# Reshaping a nanobody against a bAvd-like protein

The target is a bacterial bAvd-like domain-containing protein, with this sequence: MSPRYPIFEHWYKTLDWILGAIEKYPKNARFSIASRIGSISLDAMELLIEAIYTKNRKPILDQFNMQLEKLRIFFRLSHDRRYISTVQYGYISKAIDTAGKMAGGWKKS

The starting binder, a nanobody numbered sequentially along its chain: QVQLVESGGALVQPGGSLRLSCAASGFLSSAKLMRWYRQAPGKEREWVAGMLRVGGYTSYEDSVKGRFTISRDDARNTVYLQMNSLKPEDTAVYYCNVYNKQSYWGQGTQVTVSS

The predicted pose of the binder on its target:
Amino acid sequence: MSPRYPIFEHWYKTLDWILGAIEKYPKNARFSIASRIGSISLDAMELLIEAIYTKNRKPILDQFNMQLEKLRIFFRLSHDRRYISTVQYGYISKAIDTAGKMAGGWKKS
Amino acid sequence: QVQLVESGGALVQPGGSLRLSCAASGFLSSAKLMRWYRQAPGKEREWVAGMLRVGGYTSYEDSVKGRFTISRDDARNTVYLQMNSLKPEDTAVYYCNVYNKQSYWGQGTQVTVSS
Repeated sequence: MSPRYPIFEHWYKTLDWILGAIEKYPKNARFSIASRIGSISLDAMELLIEAIYTKNRKPILDQFNMQLEKLRIFFRLSHDRRYISTVQYGYISKAIDTAGKMAGGWKKS
Repeated sequence: QVQLVESGGALVQPGGSLRLSCAASGFLSSAKLMRWYRQAPGKEREWVAGMLRVGGYTSYEDSVKGRFTISRDDARNTVYLQMNSLKPEDTAVYYCNVYNKQSYWGQGTQVTVSS
């Protein structure tokens, strides 16, 4: 039986969306801002996996939240530079906020 | 630089099975995410299955759950998609995707399921 963690399903969906979005960035951004966003997003997913297999998950979820803060900054920059639309920025901002709420709930449990 | 070559696509009857392979030149063992997509004629490419290197976490699109299995063999630098109980709606070009700092795509392999 595969464990069902709502934050896993949420972040996997969000990760897939992020990877599709940054693939469409202009060439001058692909090897800088886009690469950083992709790396941070995958690191966040890996931290969630680690949290399942670690008894003391609080420091790991704090690191996850740090990745979310980095993404908020880079997606704001992406929007300011018009790499993503206002609609895309709204979507990813809500997805990151939702992930943060789920991580906060998981950290307290 | 990662280069991906898919193989194993074929014509098969409904209910049949196929195993797709995606041979990676280079460092599959350092790739963080491996995925399969498919694209039917006149449709957008859609995600089918994914595997994270860390923890071996796998995820599947709802219509293929229980029928398709993604796996890998790091020694052979190869990602697999085992497809069982094939249906006509599975007919598509199947693409391998590997993410390591950026996305790498293969050329695709044609799977046709016809009665």

All structures and binding effects described here are model predictions, not experimental findings.

## CDR2 beside the target's F8 and Y12

The first step combined Y57K in CDR2 with K101H in CDR3, and the modelled interface deteriorated. Binder Y57 had rested against the target's F8 and Y12, while binder K101 only grazed target S35. The variant could not be placed with confidence, so its new contacts were unknown. Losing an aromatic ring was a plausible cost, but the two changes could not be judged separately.

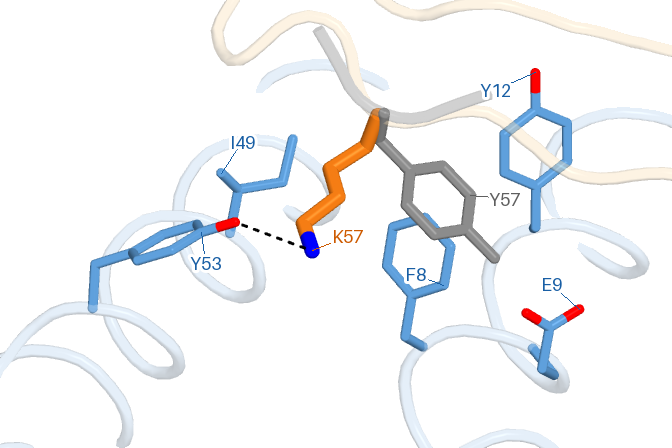
Y57K near target F8, E9 and Y12, with the old side chain in gray, the new one in orange and target residues in blue. In every panel, a dashed line is a polar contact in that particular model; a bond that most other predictions lack is treated as absent in the text.

With Y57R alone, the modelled interface also deteriorated, and the pose was uncertain. Arginine, like lysine, is flexible and positively charged. Both probably made poorer partners than tyrosine for the rings of target F8 and Y12.

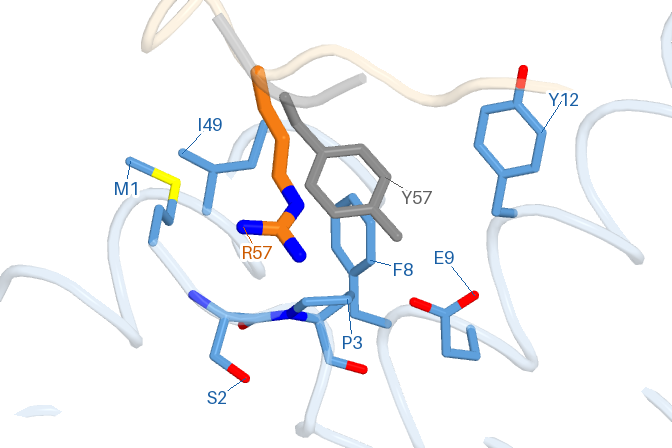
Y57R with target F8, E9, Y12 and I49.

G50S, also in CDR2, caused the modelled interface to deteriorate. The binder's glycine had made only fleeting contact with target Y12, and no reliable pose emerged for serine. Even a small side chain may have crowded this spot, though the contacts did not establish that.

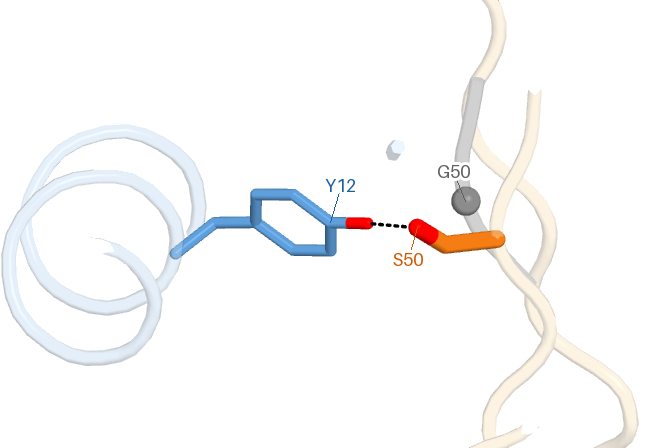
G50S next to target Y12.

## CDR3 and CDR1 around the target's L19 and L42

The next step tried Y99D in CDR3, and the modelled interface deteriorated. In the parent sequence, still the starting nanobody, Y99 lay against the target's L19 and L42. Aspartate is short and costly to bury among leucines, which may explain why the variant found no dependable binding position.

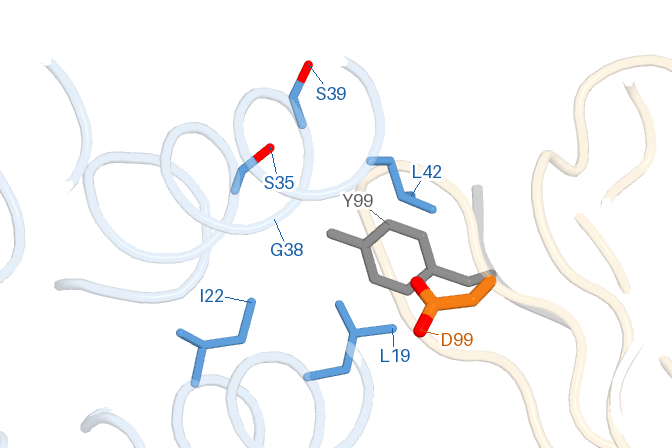
Y99D, overlaid on the earlier design's pose, with target L19, I22 and L42.

Pairing K32I in CDR1 with Y99R led the modelled interface to deteriorate as well. Binder K32 had touched target L42 and formed a salt bridge with target D43, an interaction isoleucine cannot make. Arginine meanwhile brought charge to the position facing the target's leucines. Either change could have been responsible, and the pose was too uncertain to say more.

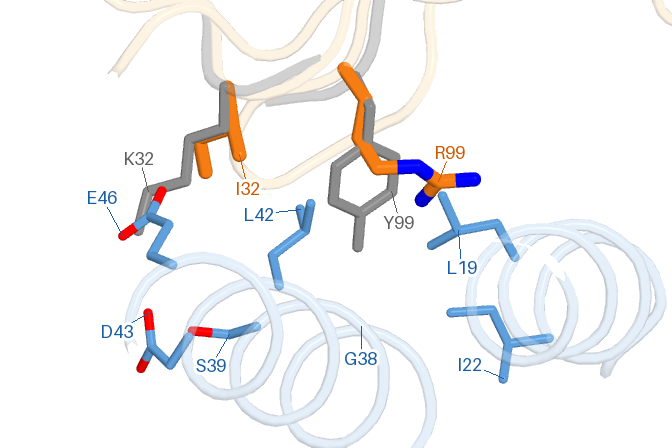
Y99R and K32I, overlaid on the earlier design's pose, with target L19, L42 and D43.

Y99F left the modelled interface about the same, and the parent sequence was retained. Phenylalanine keeps tyrosine's ring without its hydroxyl, suggesting that the ring was what suited target L19 and L42. That reading was tentative, because this variant also lacked a trustworthy pose.

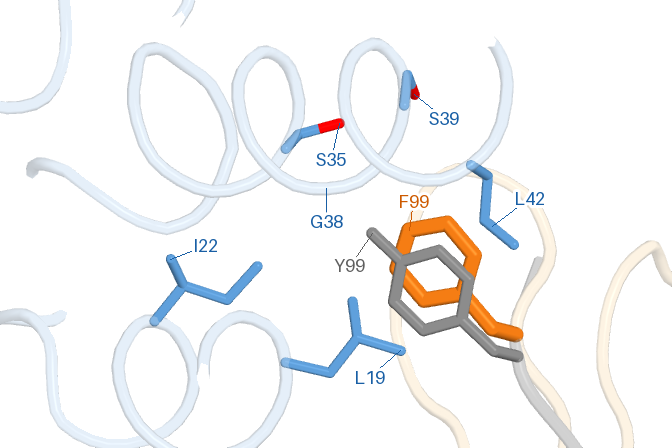
Y99F among target L19, G38 and L42.

Under Y99A, the modelled interface deteriorated and the binder's placement was unresolved. Alanine is nonpolar but has little reach toward target L19 and L42. Taken together, the substitutions suggested that this position needed bulk as well as hydrophobic character.

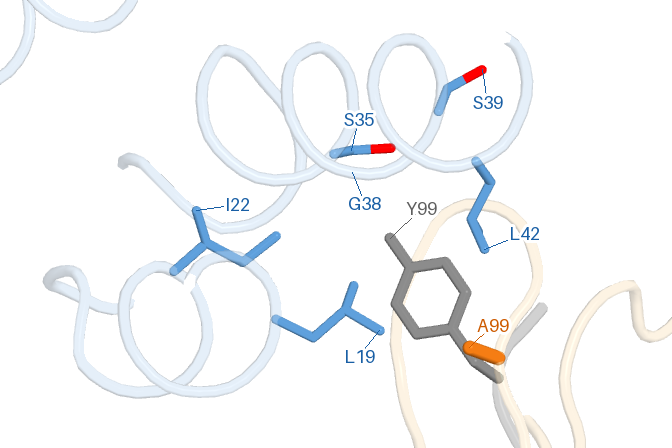
Y99A facing target L19, I22 and L42.

## CDR2 along the helix carrying the target's I49

When L52K was introduced in CDR2, the modelled interface deteriorated. The binder's leucine had nestled against target M45 and I49, both nonpolar. Lysine's contacts could not be reliably assigned, but a charged tip was probably unwelcome on so greasy a surface.

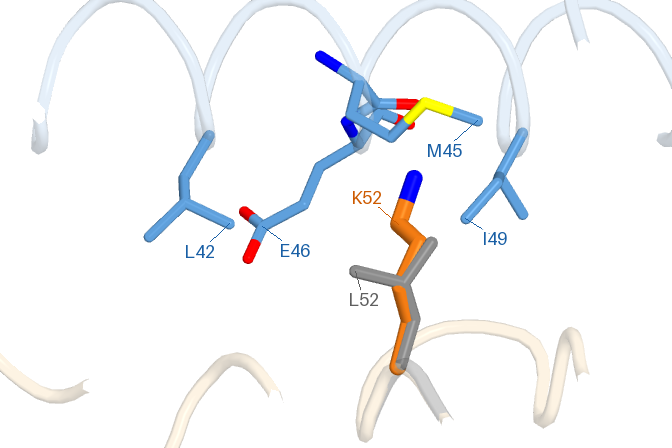
L52K, overlaid on the earlier design's pose, with target L42, M45, E46 and I49.

When G55R was introduced in the same loop, the modelled interface improved. Glycine had only brushed target I49, whereas arginine lay along target I49 and Y53 and formed a salt bridge with target E50. Its long stem and positive tip appeared well matched to a hydrophobic patch bordered by an acid. Elsewhere, binder Y57 gained contact with target I49, and binder K32 lost its packing against target L42. This variant became the parent sequence.

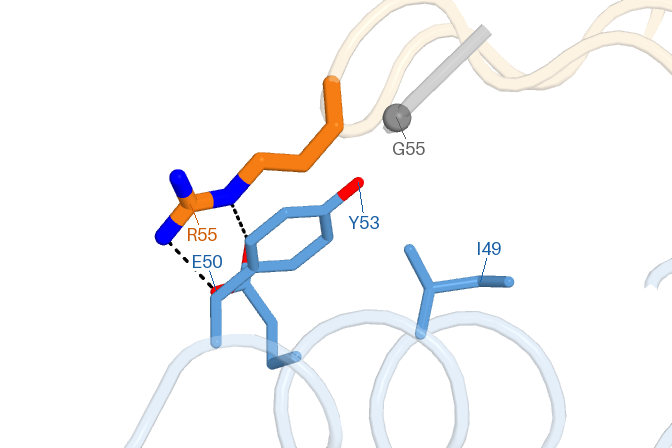
G55R with target I49, E50 and Y53.

## CDR3 near the target's L19 and E23

S103R in CDR3 made the modelled interface deteriorate. Serine had scarcely reached target E23, while arginine formed a salt bridge with it and leaned on target L19. However, the binder's framework residue W105 lost its packing against that same glutamate. The new salt bridge may have come at the expense of a better existing arrangement.

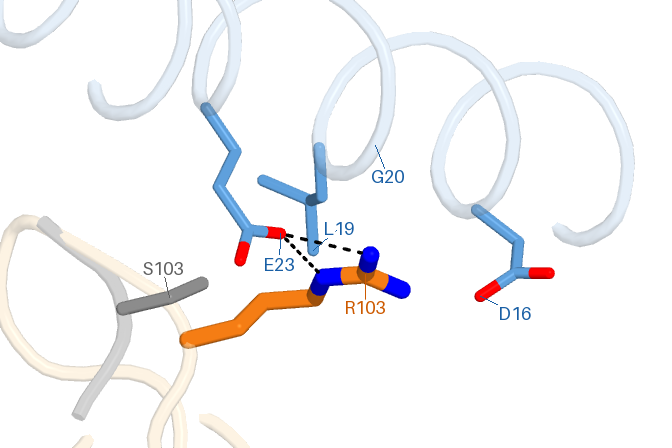
S103R near target D16, L19 and E23.

Y99F was tried again, now alongside R55, and the modelled interface was essentially unchanged. This time the contacts could be compared: phenylalanine sat against target L19, G38 and L42, just as tyrosine did. The hydroxyl thus seemed dispensable, but removing it brought no clear benefit, and Y99 stayed.

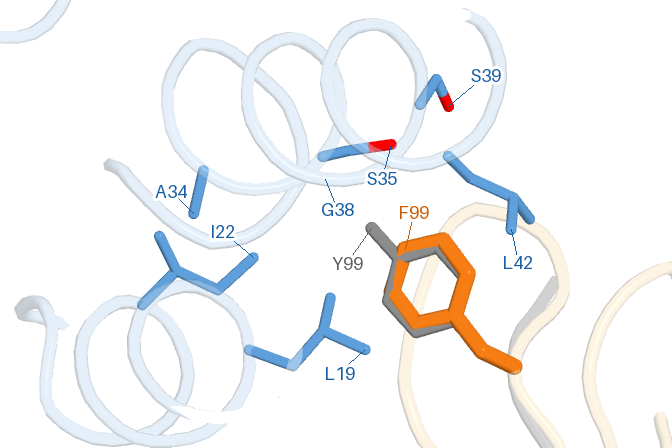
Y99F with target L19, I22, G38 and L42.

The following step joined T58V in CDR2 to S103E, and the modelled interface deteriorated sharply. Binder T58 had been in only marginal contact with target M1, as had binder S103 with target E23. A glutamate could have repelled E23, but with two changes and no credible pose, the cause remained open.

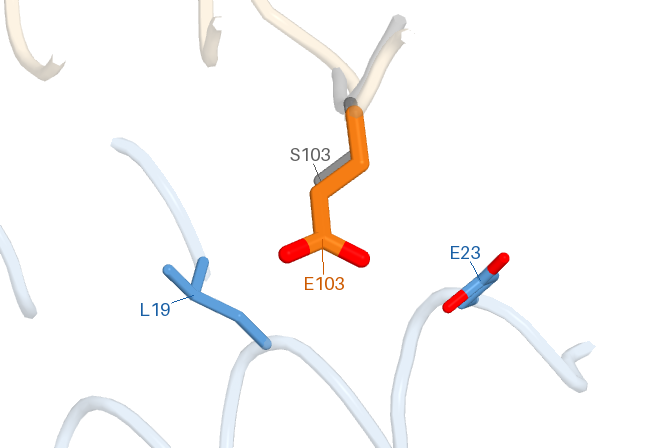
S103E beside target L19 and E23.

With S103Y by itself, the modelled interface again deteriorated severely, leaving the binder's position in doubt. Tyrosine carries no charge, so repulsion from target E23 could not account for this result. Its bulk was a likelier problem.

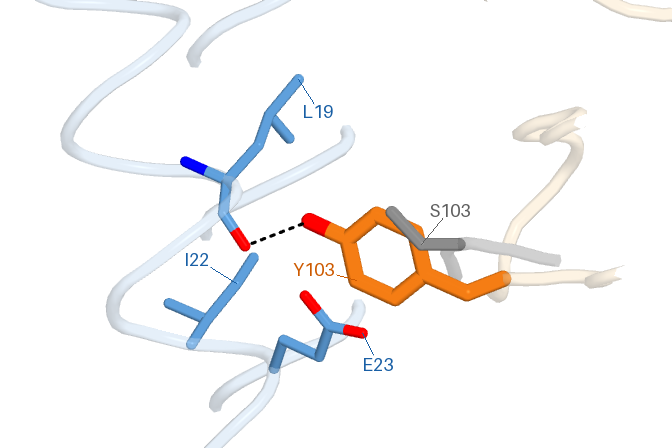
S103Y with target L19, I22 and E23.

S103F likewise made the modelled interface deteriorate greatly, with no well-defined pose. Every replacement tried here was larger than serine, and every such variant fared worse, whether the new residue was positive, negative or aromatic. Limited room near target E23 and binder W105 would fit that pattern. The parent sequence kept S103.

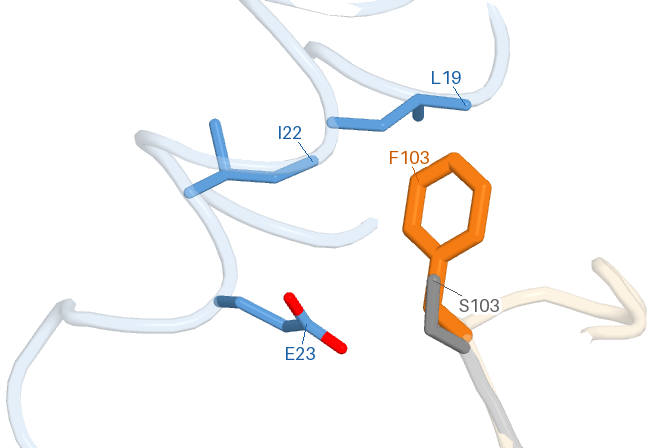
S103F, overlaid on the earlier design's pose, with target L19, I22 and E23.

## CDR2 and the target's M45, I49 and E50

The next change was L52F, and the modelled interface improved. Leucine had contacted target M45 and I49. Phenylalanine kept those partners and extended to target Y12, L15 and L42, spanning neighbouring helices. A broader nonpolar side chain apparently covered this surface more fully, consistent with the poor showing of lysine earlier. F52 joined R55 in the parent sequence.

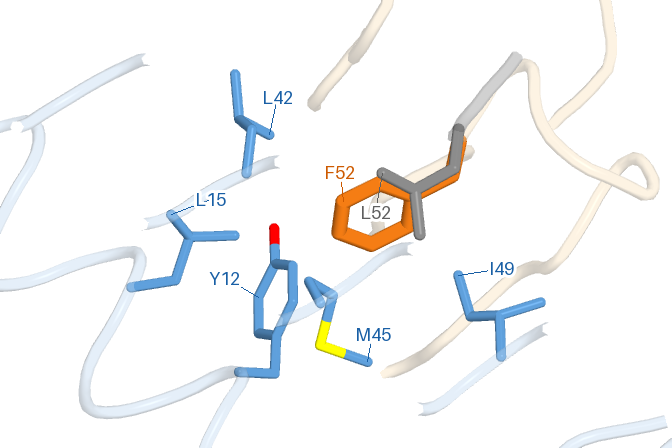
L52F among target Y12, L15, L42, M45 and I49.

After R55E, the modelled interface deteriorated. Glutamate still lay against target I49 and Y53, but both the packing and the salt bridge with target E50 disappeared. Reversing the charge put one acid near another, which suggested that arginine's advantage came partly from its positive tip. R55 was retained.

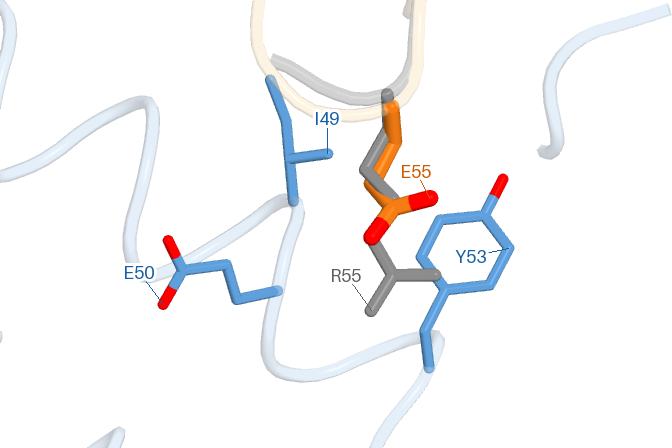
R55E facing target I49, E50 and Y53.

## CDR1 and CDR3 near the target's D43 and F31

One step combined K32R in CDR1 with Q102F in CDR3, and the modelled interface improved. In the parent sequence, K32 by now made only slight contact with target D43 and E46. Arginine formed salt bridges with both, hydrogen-bonded to target S39 and packed against target L42. Its broad guanidinium group can engage several oxygen atoms at once, which plausibly suited this acidic stretch.

Binder Q102 had held no consistent contact with the target, while phenylalanine settled against target R30 and F31. An aromatic ring can pair favorably with both an arginine side chain and another ring. Neither change was tested alone, so the gain could only be credited to the pair, and both entered the parent sequence.

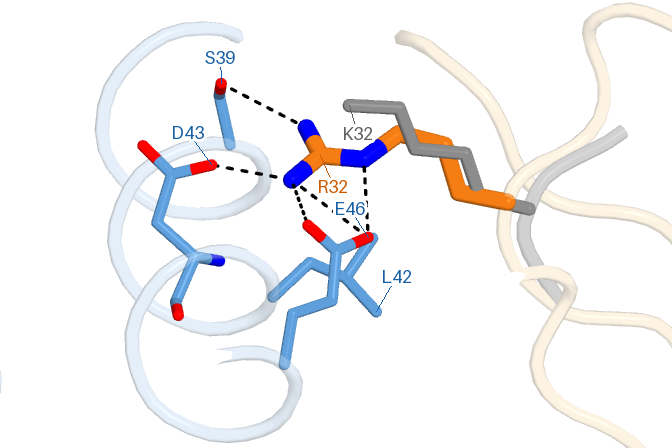
K32R with target S39, L42, D43 and E46.

With K101R in CDR3, the modelled interface held roughly steady. Lysine had skimmed target S35, whereas arginine made a hydrogen bond to the backbone of target F31. The bond brought no clear gain, perhaps because it merely replaced one with water. The parent sequence kept K101.

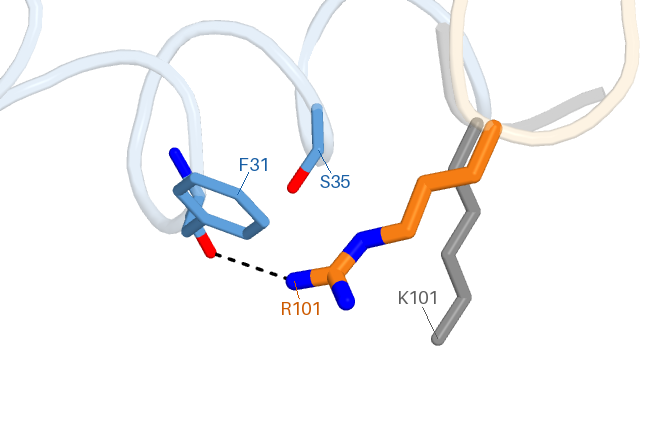
K101R near target F31 and S35.

## What the target wants from a binder

The best design carried K32R, L52F, G55R and Q102F. Its modelled interface was greatly improved over the start, and its pose was predicted with confidence.

Its sequence: QVQLVESGGALVQPGGSLRLSCAASGFLSSARLMRWYRQAPGKEREWVAGMFRVRGYTSYEDSVKGRFTISRDDARNTVYLQMNSLKPEDTAVYYCNVYNKFSYWGQGTQVTVSS

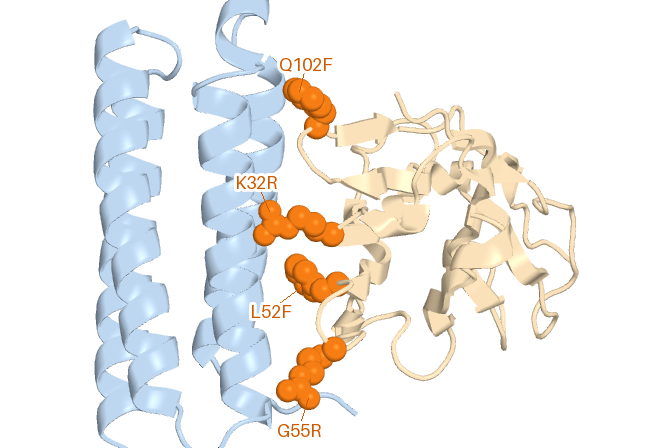
The whole final complex, with the target in pale blue, the binder in pale orange and side chains that differ from the start as orange spheres.

The predictions favored aromatic side chains over the target's hydrophobic surface. That meant phenylalanine at binder position 52 against target Y12, L15, L42, M45 and I49, tyrosine at 57 against target F8 and I49, and either ring at 99 against target L19, G38 and L42. Beside the target's acids, they favored arginine at binder position 55, reaching E50. Arginine at 32, facing target D43 and E46, was favored jointly with phenylalanine at 102, facing target R30 and F31.

Other contacts were present in both the starting and final designs, though never tested by substitution. Binder R35 and Y37 engaged target D16, binder W47 met target Y12, and binder W105 hydrogen-bonded to target E23. Binder L33 and V54 added packing against target L42 and E46, respectively.

The predictions argued against charged residues at binder positions 52, 57 and 99, a small side chain at 99, and an acid at 55. They also favored keeping the binder's G50 and S103 small, even where a larger residue at 103 offered a new salt bridge.